# Shaping a nanobody against a cyanobacterial DUF7734 protein

The target is a DUF7734 domain-containing protein from cyanobacteria, or possibly one domain of it. The site spans one side of a helix, some neighboring strands and the loops around them.

Target sequence: MTNLPSLAARLENYTLKYPQEILLVHTLIDGEEDMVLVFKGFSSSLIRPTAYDPEVPVLPETAVVTSIDQLKSPYQPQSPQYIAQNISLESFIAKITALGL

The binder is a 126-residue nanobody with three binding loops, CDR1 to CDR3, and it begins with no reliably modelled position on the target.

Starting sequence: QVQLQESGGGLVQAGGSLRLSCAASGNIFGIESTGWYRQAPGKERELVASITRRGRLDYADSVKGRFTISRDNAKNTVYLQMNSLKPEDTAVYYCAAPVLERDSSGYPTGELKEYWGQGTQVTVSS

Folding the sequences together gives this model.
Amino acid sequence: MTNLPSLAARLENYTLKYPQEILLVHTLIDGEEDMVLVFKGFSSSLIRPTAYDPEVPVLPETAVVTSIDQLKSPYQPQSPQYIAQNISLESFIAKITALGL
Amino acid sequence: QVQLQESGGGLVQAGGSLRLSCAASGNIFGIESTGWYRQAPGKERELVASITRRGRLDYADSVKGRFTISRDNAKNTVYLQMNSLKPEDTAVYYCAAPVLERDSSGYPTGELKEYWGQGTQVTVSS
């Protein structure tokens, strides 16, 4: 039986494969809204402070992903260069699965 | 701001080794990953290896088994150990770090920026 990588790892792998793209992951973590930027193989919260413990994931498995945006790099918050907006988690997972990610 | 400084480049014969260093200074709290890139004349810059704050490593297929990326947190320095060098490894090597600007408590304060060093030449003779 083959185990799939975590959601966070799969999203990070996508941005390693396509380093010209950025993912903006809209999520609820412990009932609170957050936005997680995924870029070139790493994740960083746009709202929460960085955790000191490196074993604490930025996008934990308990997170409820509400949508994903795809953007062109570089990230320009005042003029975002969207490739696609408001992608459901299900749709994005289907996309990356089809790409072998 | 973040400053990145590469060192350790040079001329080496095929089969030899070099160790590159990327020292980071300034407001380093926002560094989430550091990558080594290379650019040969007339070619596009390509990712060679990267290491994240959490320790995740990635390598280009062309260097797997020959190059090792590592980090010394006490010195804020990322290393690229390059073994079994080939003439096709000849390039200018750059370190780069994407940074979401943060304060000393780790809270985001700014934009995502990408910082680059000035590059160090690696030349592998046959």

Every structure and outcome here is computed, and nothing has been measured. Residues are numbered straight along each chain, without an antibody numbering scheme. Each trial makes replacements in the best binder so far, called the baseline, and is compared with it.

## The Phe42 face and its surroundings

Q: Ser33→Trp/Asp58→Asn: good idea or bad idea for binding?

A: Good idea; predicted affinity rises. The binder now settles into a defined pose. Trp33, in CDR1, lies against target Lys40, Gly41 and Phe42 and hydrogen-bonds to the Lys40 backbone, while Asn58, in CDR2, meets Leu16 on the target's helix. A broad ring that also donates a hydrogen bond plausibly suits this patch, though the two replacements share the credit. Both enter the baseline.

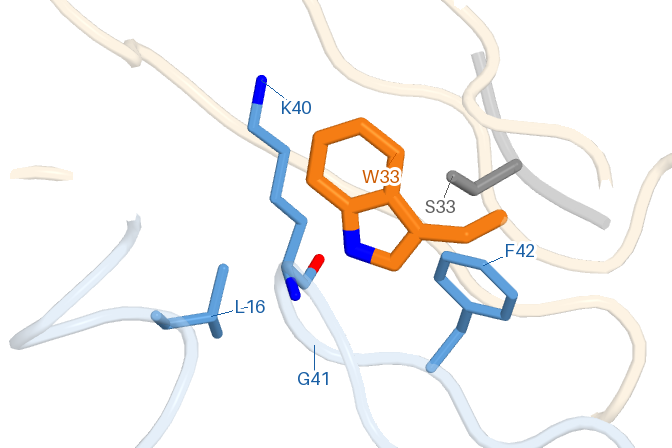
Ser33→Trp beside target Leu16, Lys40, Gly41 and Phe42, with the old side chain gray, the new one orange and target residues blue. Throughout, dashed lines are the polar contacts of just the one model drawn; the text counts only contacts that most of the models share.

Q: Were the binder to carry Asn58→Lys/Pro108→Ala, how would it fare?

A: Likely worse than the baseline. Asn58 rests on target Leu16, and Pro108, in CDR3, on target Leu46 and Ile47. The variant has no dependable pose. A charge beside leucine or the loss of proline's rigid, nonpolar ring could be responsible.

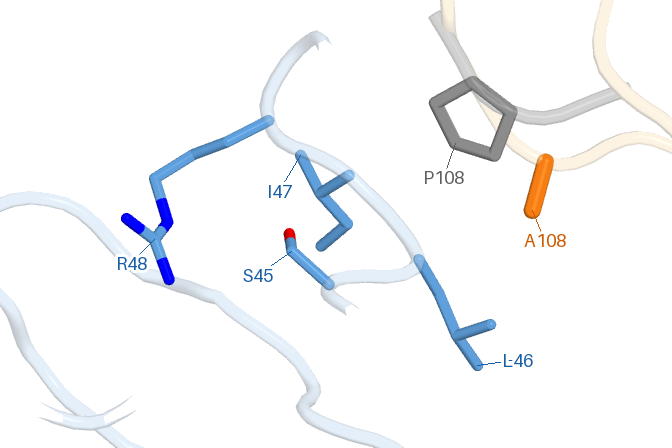
Pro108→Ala with target Ser45, Leu46, Ile47 and Arg48.

Q: Consider Ile28→Val/Arg54→Ser/Leu57→Ile. Does it raise, lower or preserve binding?

A: It is predicted to raise it. Binder positions 28 and 57 make no lasting contact before or after. Arg54, in CDR2, hydrogen-bonds to the backbone of target Glu55 and touches Pro57, whereas serine only grazes target Pro54. These contacts do not explain the gain. All three replacements are carried forward.

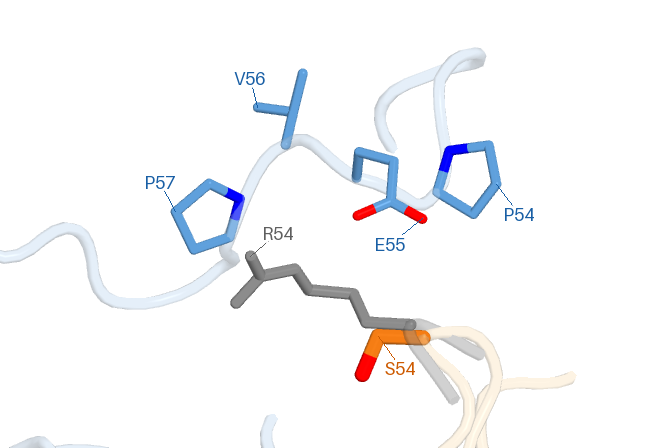
Arg54→Ser with target Pro54, Glu55, Val56 and Pro57.

## Along the target's Leu46–Tyr52 loop

Q: Does Phe29→Leu/Pro108→Ile/Glu111→Val make the binder stick better?

A: No, predicted binding is far worse. In the baseline, Phe29 of CDR1 covers target Thr50, Ala51 and Tyr52, Pro108 meets target Leu46 and Ile47, and Glu111 has no regular partner. The variant cannot be placed reliably. Isoleucine keeps position 108 nonpolar, so proline's shape may matter, but the three effects cannot be separated.

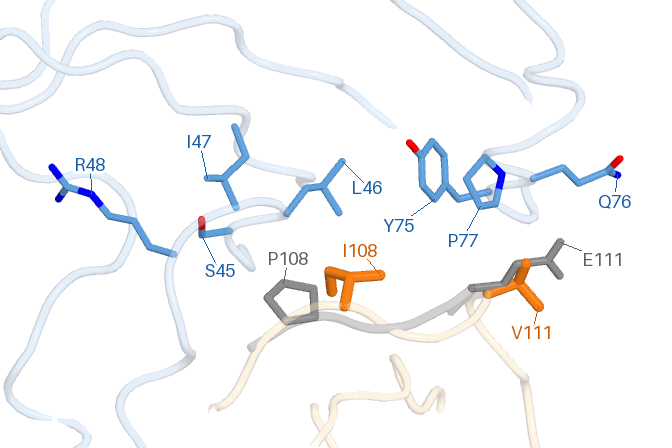
Pro108→Ile and Glu111→Val with target Ser45 to Arg48 and Tyr75 to Pro77.

Q: Would a Ser105→Val/Gly106→Ser/Tyr107→Val variant bind better or worse?

A: Much worse, the prediction says. This stretch of CDR3 follows the target's loop: Ser105 brushes Pro49, Gly106 makes a backbone-to-backbone hydrogen bond with Thr50, and Tyr107 leans on Pro49. After the replacements, the pose is uncertain. Glycine may permit a bend that serine resists, and valine lacks tyrosine's flat ring.

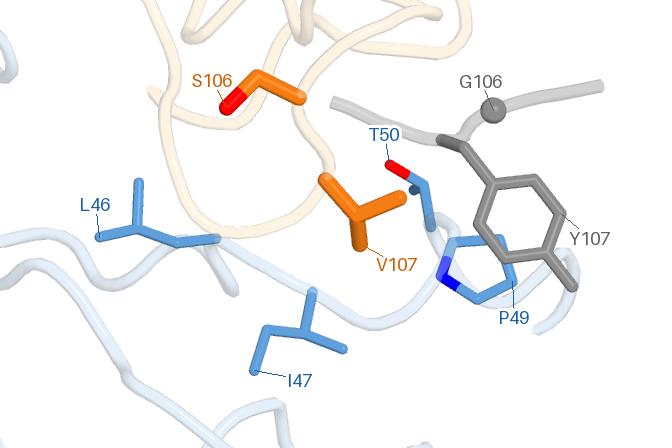
Tyr107→Val and Gly106→Ser, laid onto the earlier design's pose, with target Leu46, Ile47, Pro49 and Thr50.

Q: How does Glu32→Gly/Arg53→Tyr/Leu100→Phe fare?

A: It is expected to fare worse. Binder Glu32 touches target Phe42 and hydrogen-bonds to Ser44. Binder Arg53 bonds to the backbone of target Ala51 and Tyr52, and Leu100 sits against target Ser44 and Leu46. No convincing pose survives, perhaps because two polar partners go just as bulkier rings arrive.

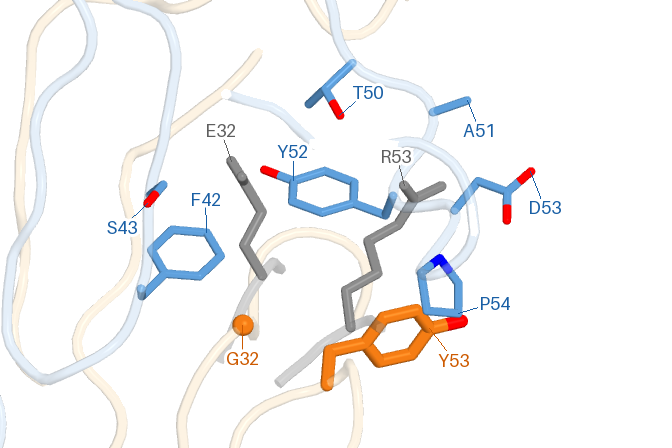
Arg53→Tyr and Glu32→Gly with target Phe42, Ser43 and Thr50 to Pro54.

Q: Phe29→Leu/Ser54→Gly/Ser105→Pro: good idea or bad idea?

A: Neither, really; predicted binding holds steady. Leu29 keeps target Tyr52 but gives up Thr50 and Ala51. Gly54 and Pro105 only skim the target, much as the serines did. These look like forgiving positions, which suggests that Phe29→Leu was not the main trouble in its earlier combination. The baseline stays.

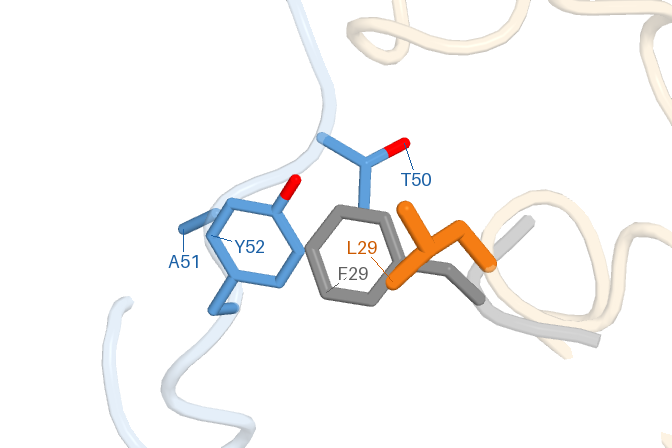
Phe29→Leu with target Thr50, Ala51 and Tyr52.

Q: How would a binder carrying Asn58→Leu/Tyr107→His compare?

A: Likely far worse than the baseline. Asn58 meets target Leu16 and Tyr107 meets target Pro49, but the variant finds no clear position. Leucine beside leucine sounds attractive, yet it does not rescue this pair. Histidine's smaller, more polar ring may cover proline less well, though either replacement could be the cause.

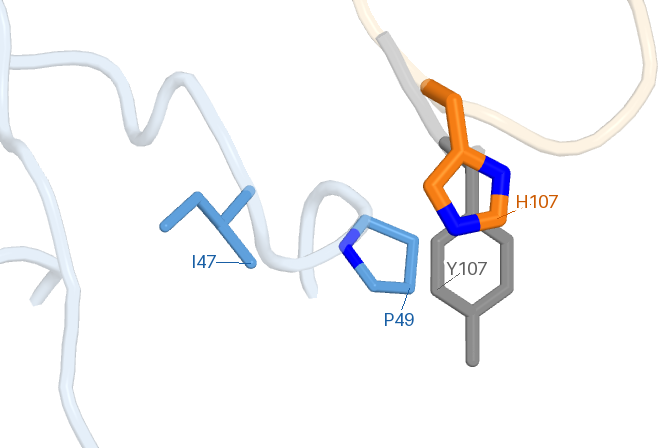
Tyr107→His with target Ile47 and Pro49.

## The helix and the strands

Q: Consider Phe29→Ser/Trp33→Gly/Arg56→Leu. Does binding rise, fall or hold?

A: It is computed to fall. Ser29 keeps just a light touch on target Thr50. Gly33 loses the hydrogen bond to target Lys40 and scarcely reaches Phe42. In CDR2, Leu56 still meets target Ala9, but cannot reproduce arginine's salt bridge with Glu12 or its hydrogen bond to Asn13. All three contacts thin out at once.

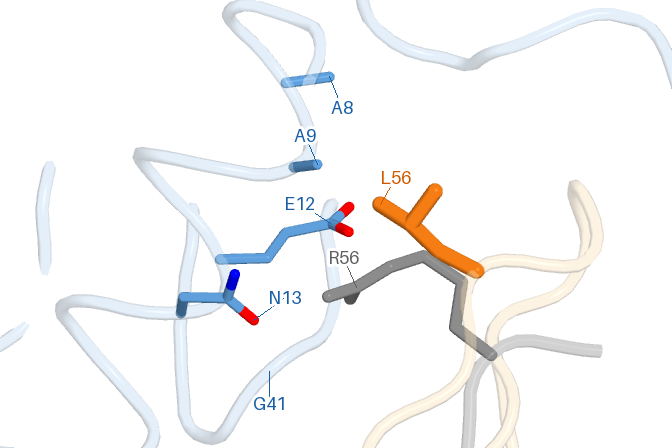
Arg56→Leu with target Ala8, Ala9, Glu12, Asn13 and Gly41.

Q: Does Phe29→Ser/Trp33→Ile improve the binder's hold?

A: No, predicted binding stays roughly where it was. Ser29 drifts out of contact, and Ile33 keeps target Phe42 without the Lys40 hydrogen bond. Elsewhere, binder Glu32 loses target Ser44 and Arg53 loses its bond to Ala51, while binder Tyr37, Leu47 and Leu112 gain target Pro19, Leu16 and Leu37, respectively. These gains may offset the losses. Since Ser29 is tolerated here, the previous drop more likely involves Gly33 or Leu56.

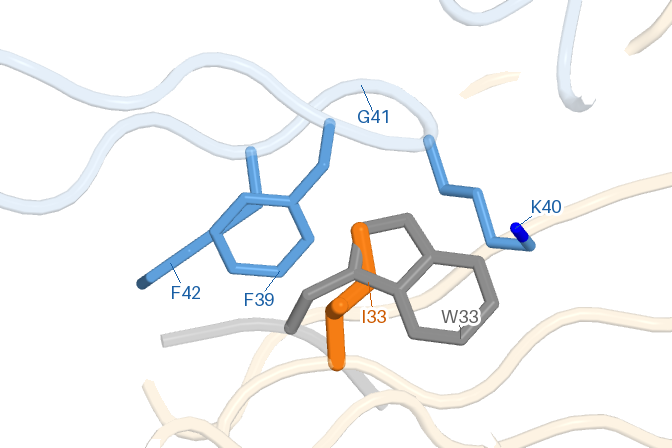
Trp33→Ile with target Phe39, Lys40, Gly41 and Phe42.

## Around target Ser44, Pro49 and Thr50

Q: Would Glu32→Phe/Arg102→Gln bind better or worse than the baseline?

A: Far worse, by prediction. Binder Glu32 hydrogen-bonds to target Ser44. Arg102, in CDR3, bonds to target Ser44 and Thr50 and to the backbone of Ser45 and Arg48. The variant has no trustworthy pose. Phenylalanine's ring cannot stand in for a carboxylate, and glutamine is probably too short, with too few donors, to replace arginine.

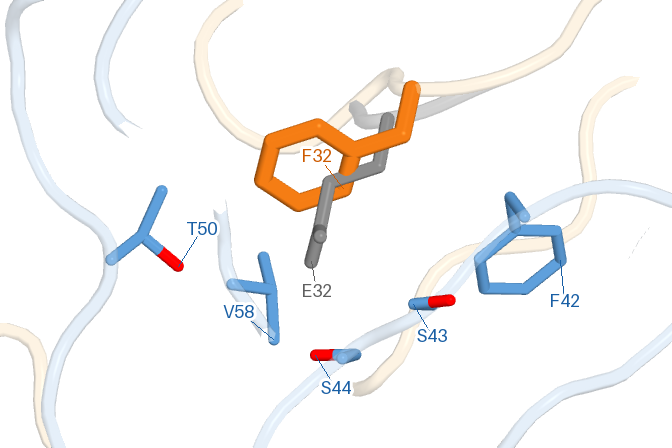
Glu32→Phe with target Phe42, Ser43, Ser44, Thr50 and Val58.

Q: Briefly, how does Gly30→Asp/Arg102→Phe/Pro108→Ile fare?

A: It is modelled to fare much worse. Gly30, in CDR1, has no regular target contact, but the other replacements remove Arg102's hydrogen-bonding group and the proline beside target Leu46 and Ile47. The pose becomes unreliable. Extra hydrophobic bulk appears to be a poor substitute for those specific fits.

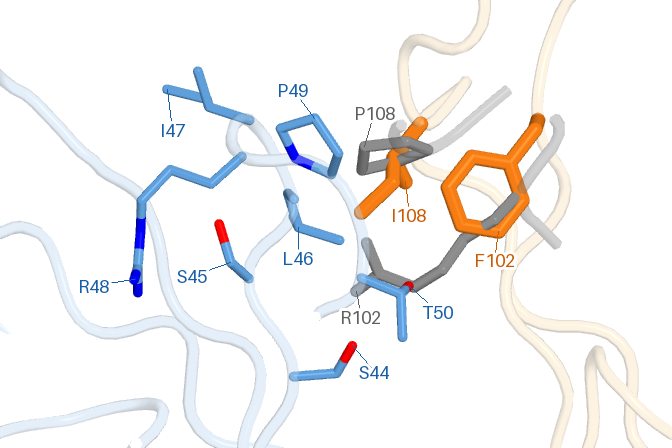
Pro108→Ile and Arg102→Phe with the target stretch from Ser44 to Thr50.

Q: Tyr107→Ser: good idea or bad idea?

A: Bad idea; predicted binding drops. Tyrosine rests against target Pro49, whereas serine makes no sustained contact. With only one replacement, the loss belongs to this position. Aromatic rings stack well on proline, and a hydroxyl alone apparently cannot do the job.

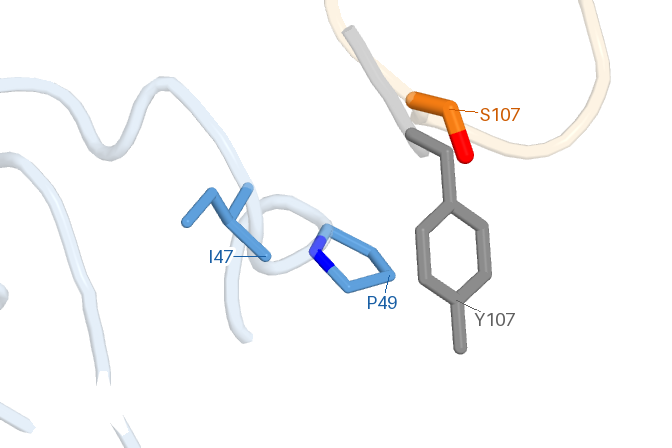
Tyr107→Ser with target Ile47 and Pro49.

Q: Were the binder to carry Phe29→Arg/Asn58→Leu/Tyr107→Phe, how would it do?

A: Likely far worse. The original residues meet the target at Thr50 to Tyr52, Leu16 and Pro49, respectively, and the variant cannot be positioned with confidence. Phe107 keeps an aromatic ring, so suspicion leans toward the newly charged Arg29 or toward Leu58, now seen in two large losses. Neither is tested alone.

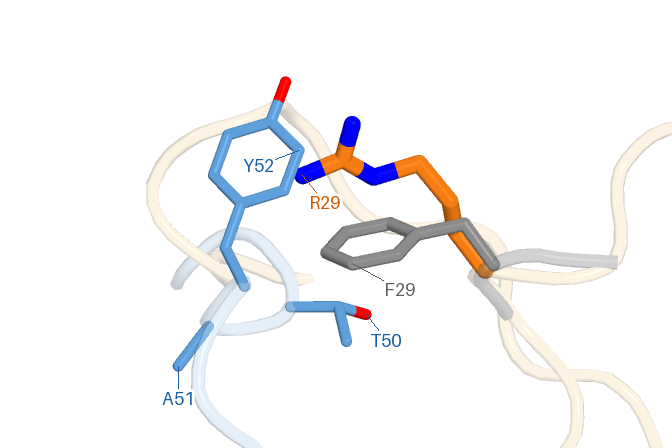
Phe29→Arg, laid onto the earlier design's pose, with target Thr50, Ala51 and Tyr52.

Q: Consider Phe29→Leu/Arg102→Ala. What happens to binding?

A: The prediction is that it falls. Leu29 retains only target Thr50, and Ala102 keeps none of arginine's hydrogen bonds. Binder Glu32 also lets go of target Ser44. Because Leu29 was tolerated in another combination, the missing arginine is the likelier cause.

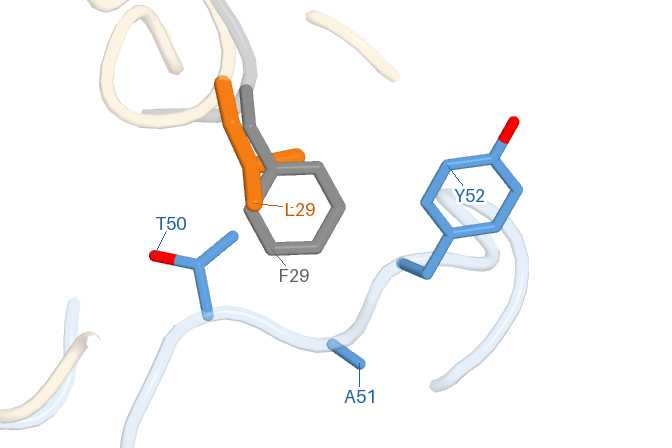
Phe29→Leu with target Thr50, Ala51 and Tyr52.

## The target's aromatic side chains

Q: Does Pro98→Leu make the binder stick better?

A: Yes, predicted binding improves greatly. Both residues at this CDR3 position touch target Phe39 and Phe42, but leucine reaches farther and may fill the space more snugly, or free the backbone to adjust. Binder Thr52, Arg102 and Pro108 gain close contact with target Phe42, Thr50 and Arg48, respectively. Meanwhile, binder Arg53 loses target Tyr52 and Pro54, and Arg56 leaves Ala9. Leu98 joins the baseline.

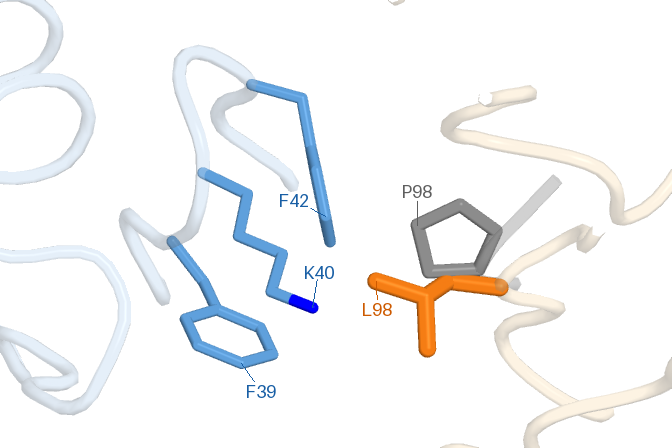
Pro98→Leu with target Phe39, Lys40 and Phe42.

Q: Would a Phe29→Ser variant of this baseline bind better or worse?

A: Neither; it is predicted to be about the same. Phe29 lies against target Thr50 and Tyr52, and serine keeps neither contact. A visible contact can evidently contribute little. The baseline keeps Phe29.

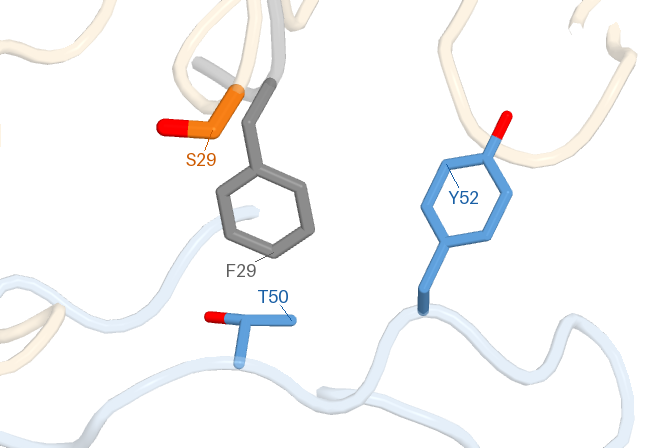
Phe29→Ser with target Thr50 and Tyr52.

## The interface as a whole

The best design carries Ile28→Val/Ser33→Trp/Arg54→Ser/Leu57→Ile/Asp58→Asn/Pro98→Leu. It has a confidently modelled interface and is predicted to bind far better than the start.

Final sequence: QVQLQESGGGLVQAGGSLRLSCAASGNVFGIEWTGWYRQAPGKERELVASITRSGRINYADSVKGRFTISRDNAKNTVYLQMNSLKPEDTAVYYCAALVLERDSSGYPTGELKEYWGQGTQVTVSS

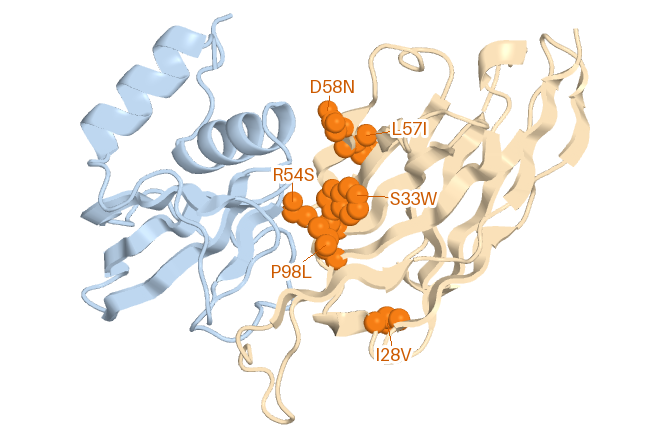
The final complex, with the target pale blue, the binder pale orange and side chains that differ from the start as orange spheres.

The predictions favor nonpolar cover for target Phe39 and Phe42. Binder Leu98 has the clearest support, with Trp33 and Leu112 alongside it, and isoleucine is tolerated at 33 in one combination. Along the target's loop, they favor Tyr107 against Pro49, with Leu100 and Pro108 beside Leu46.

Polar partners complete the modelled fit: binder Arg102 for target Thr50, Glu32 for Ser44, and Arg56 for Glu12 and Asn13, with Asn58 next to Leu16. The evidence for these, and for Leu100 and Pro108, comes from combined replacements and is less certain.

Binder positions 29, 54 and 105 accept some smaller or differently shaped residues. The predictions argue against shrinking Tyr107, giving up Arg102 or Pro108, and trading hydrogen-bonding side chains for hydrophobic bulk where the target offers polar partners.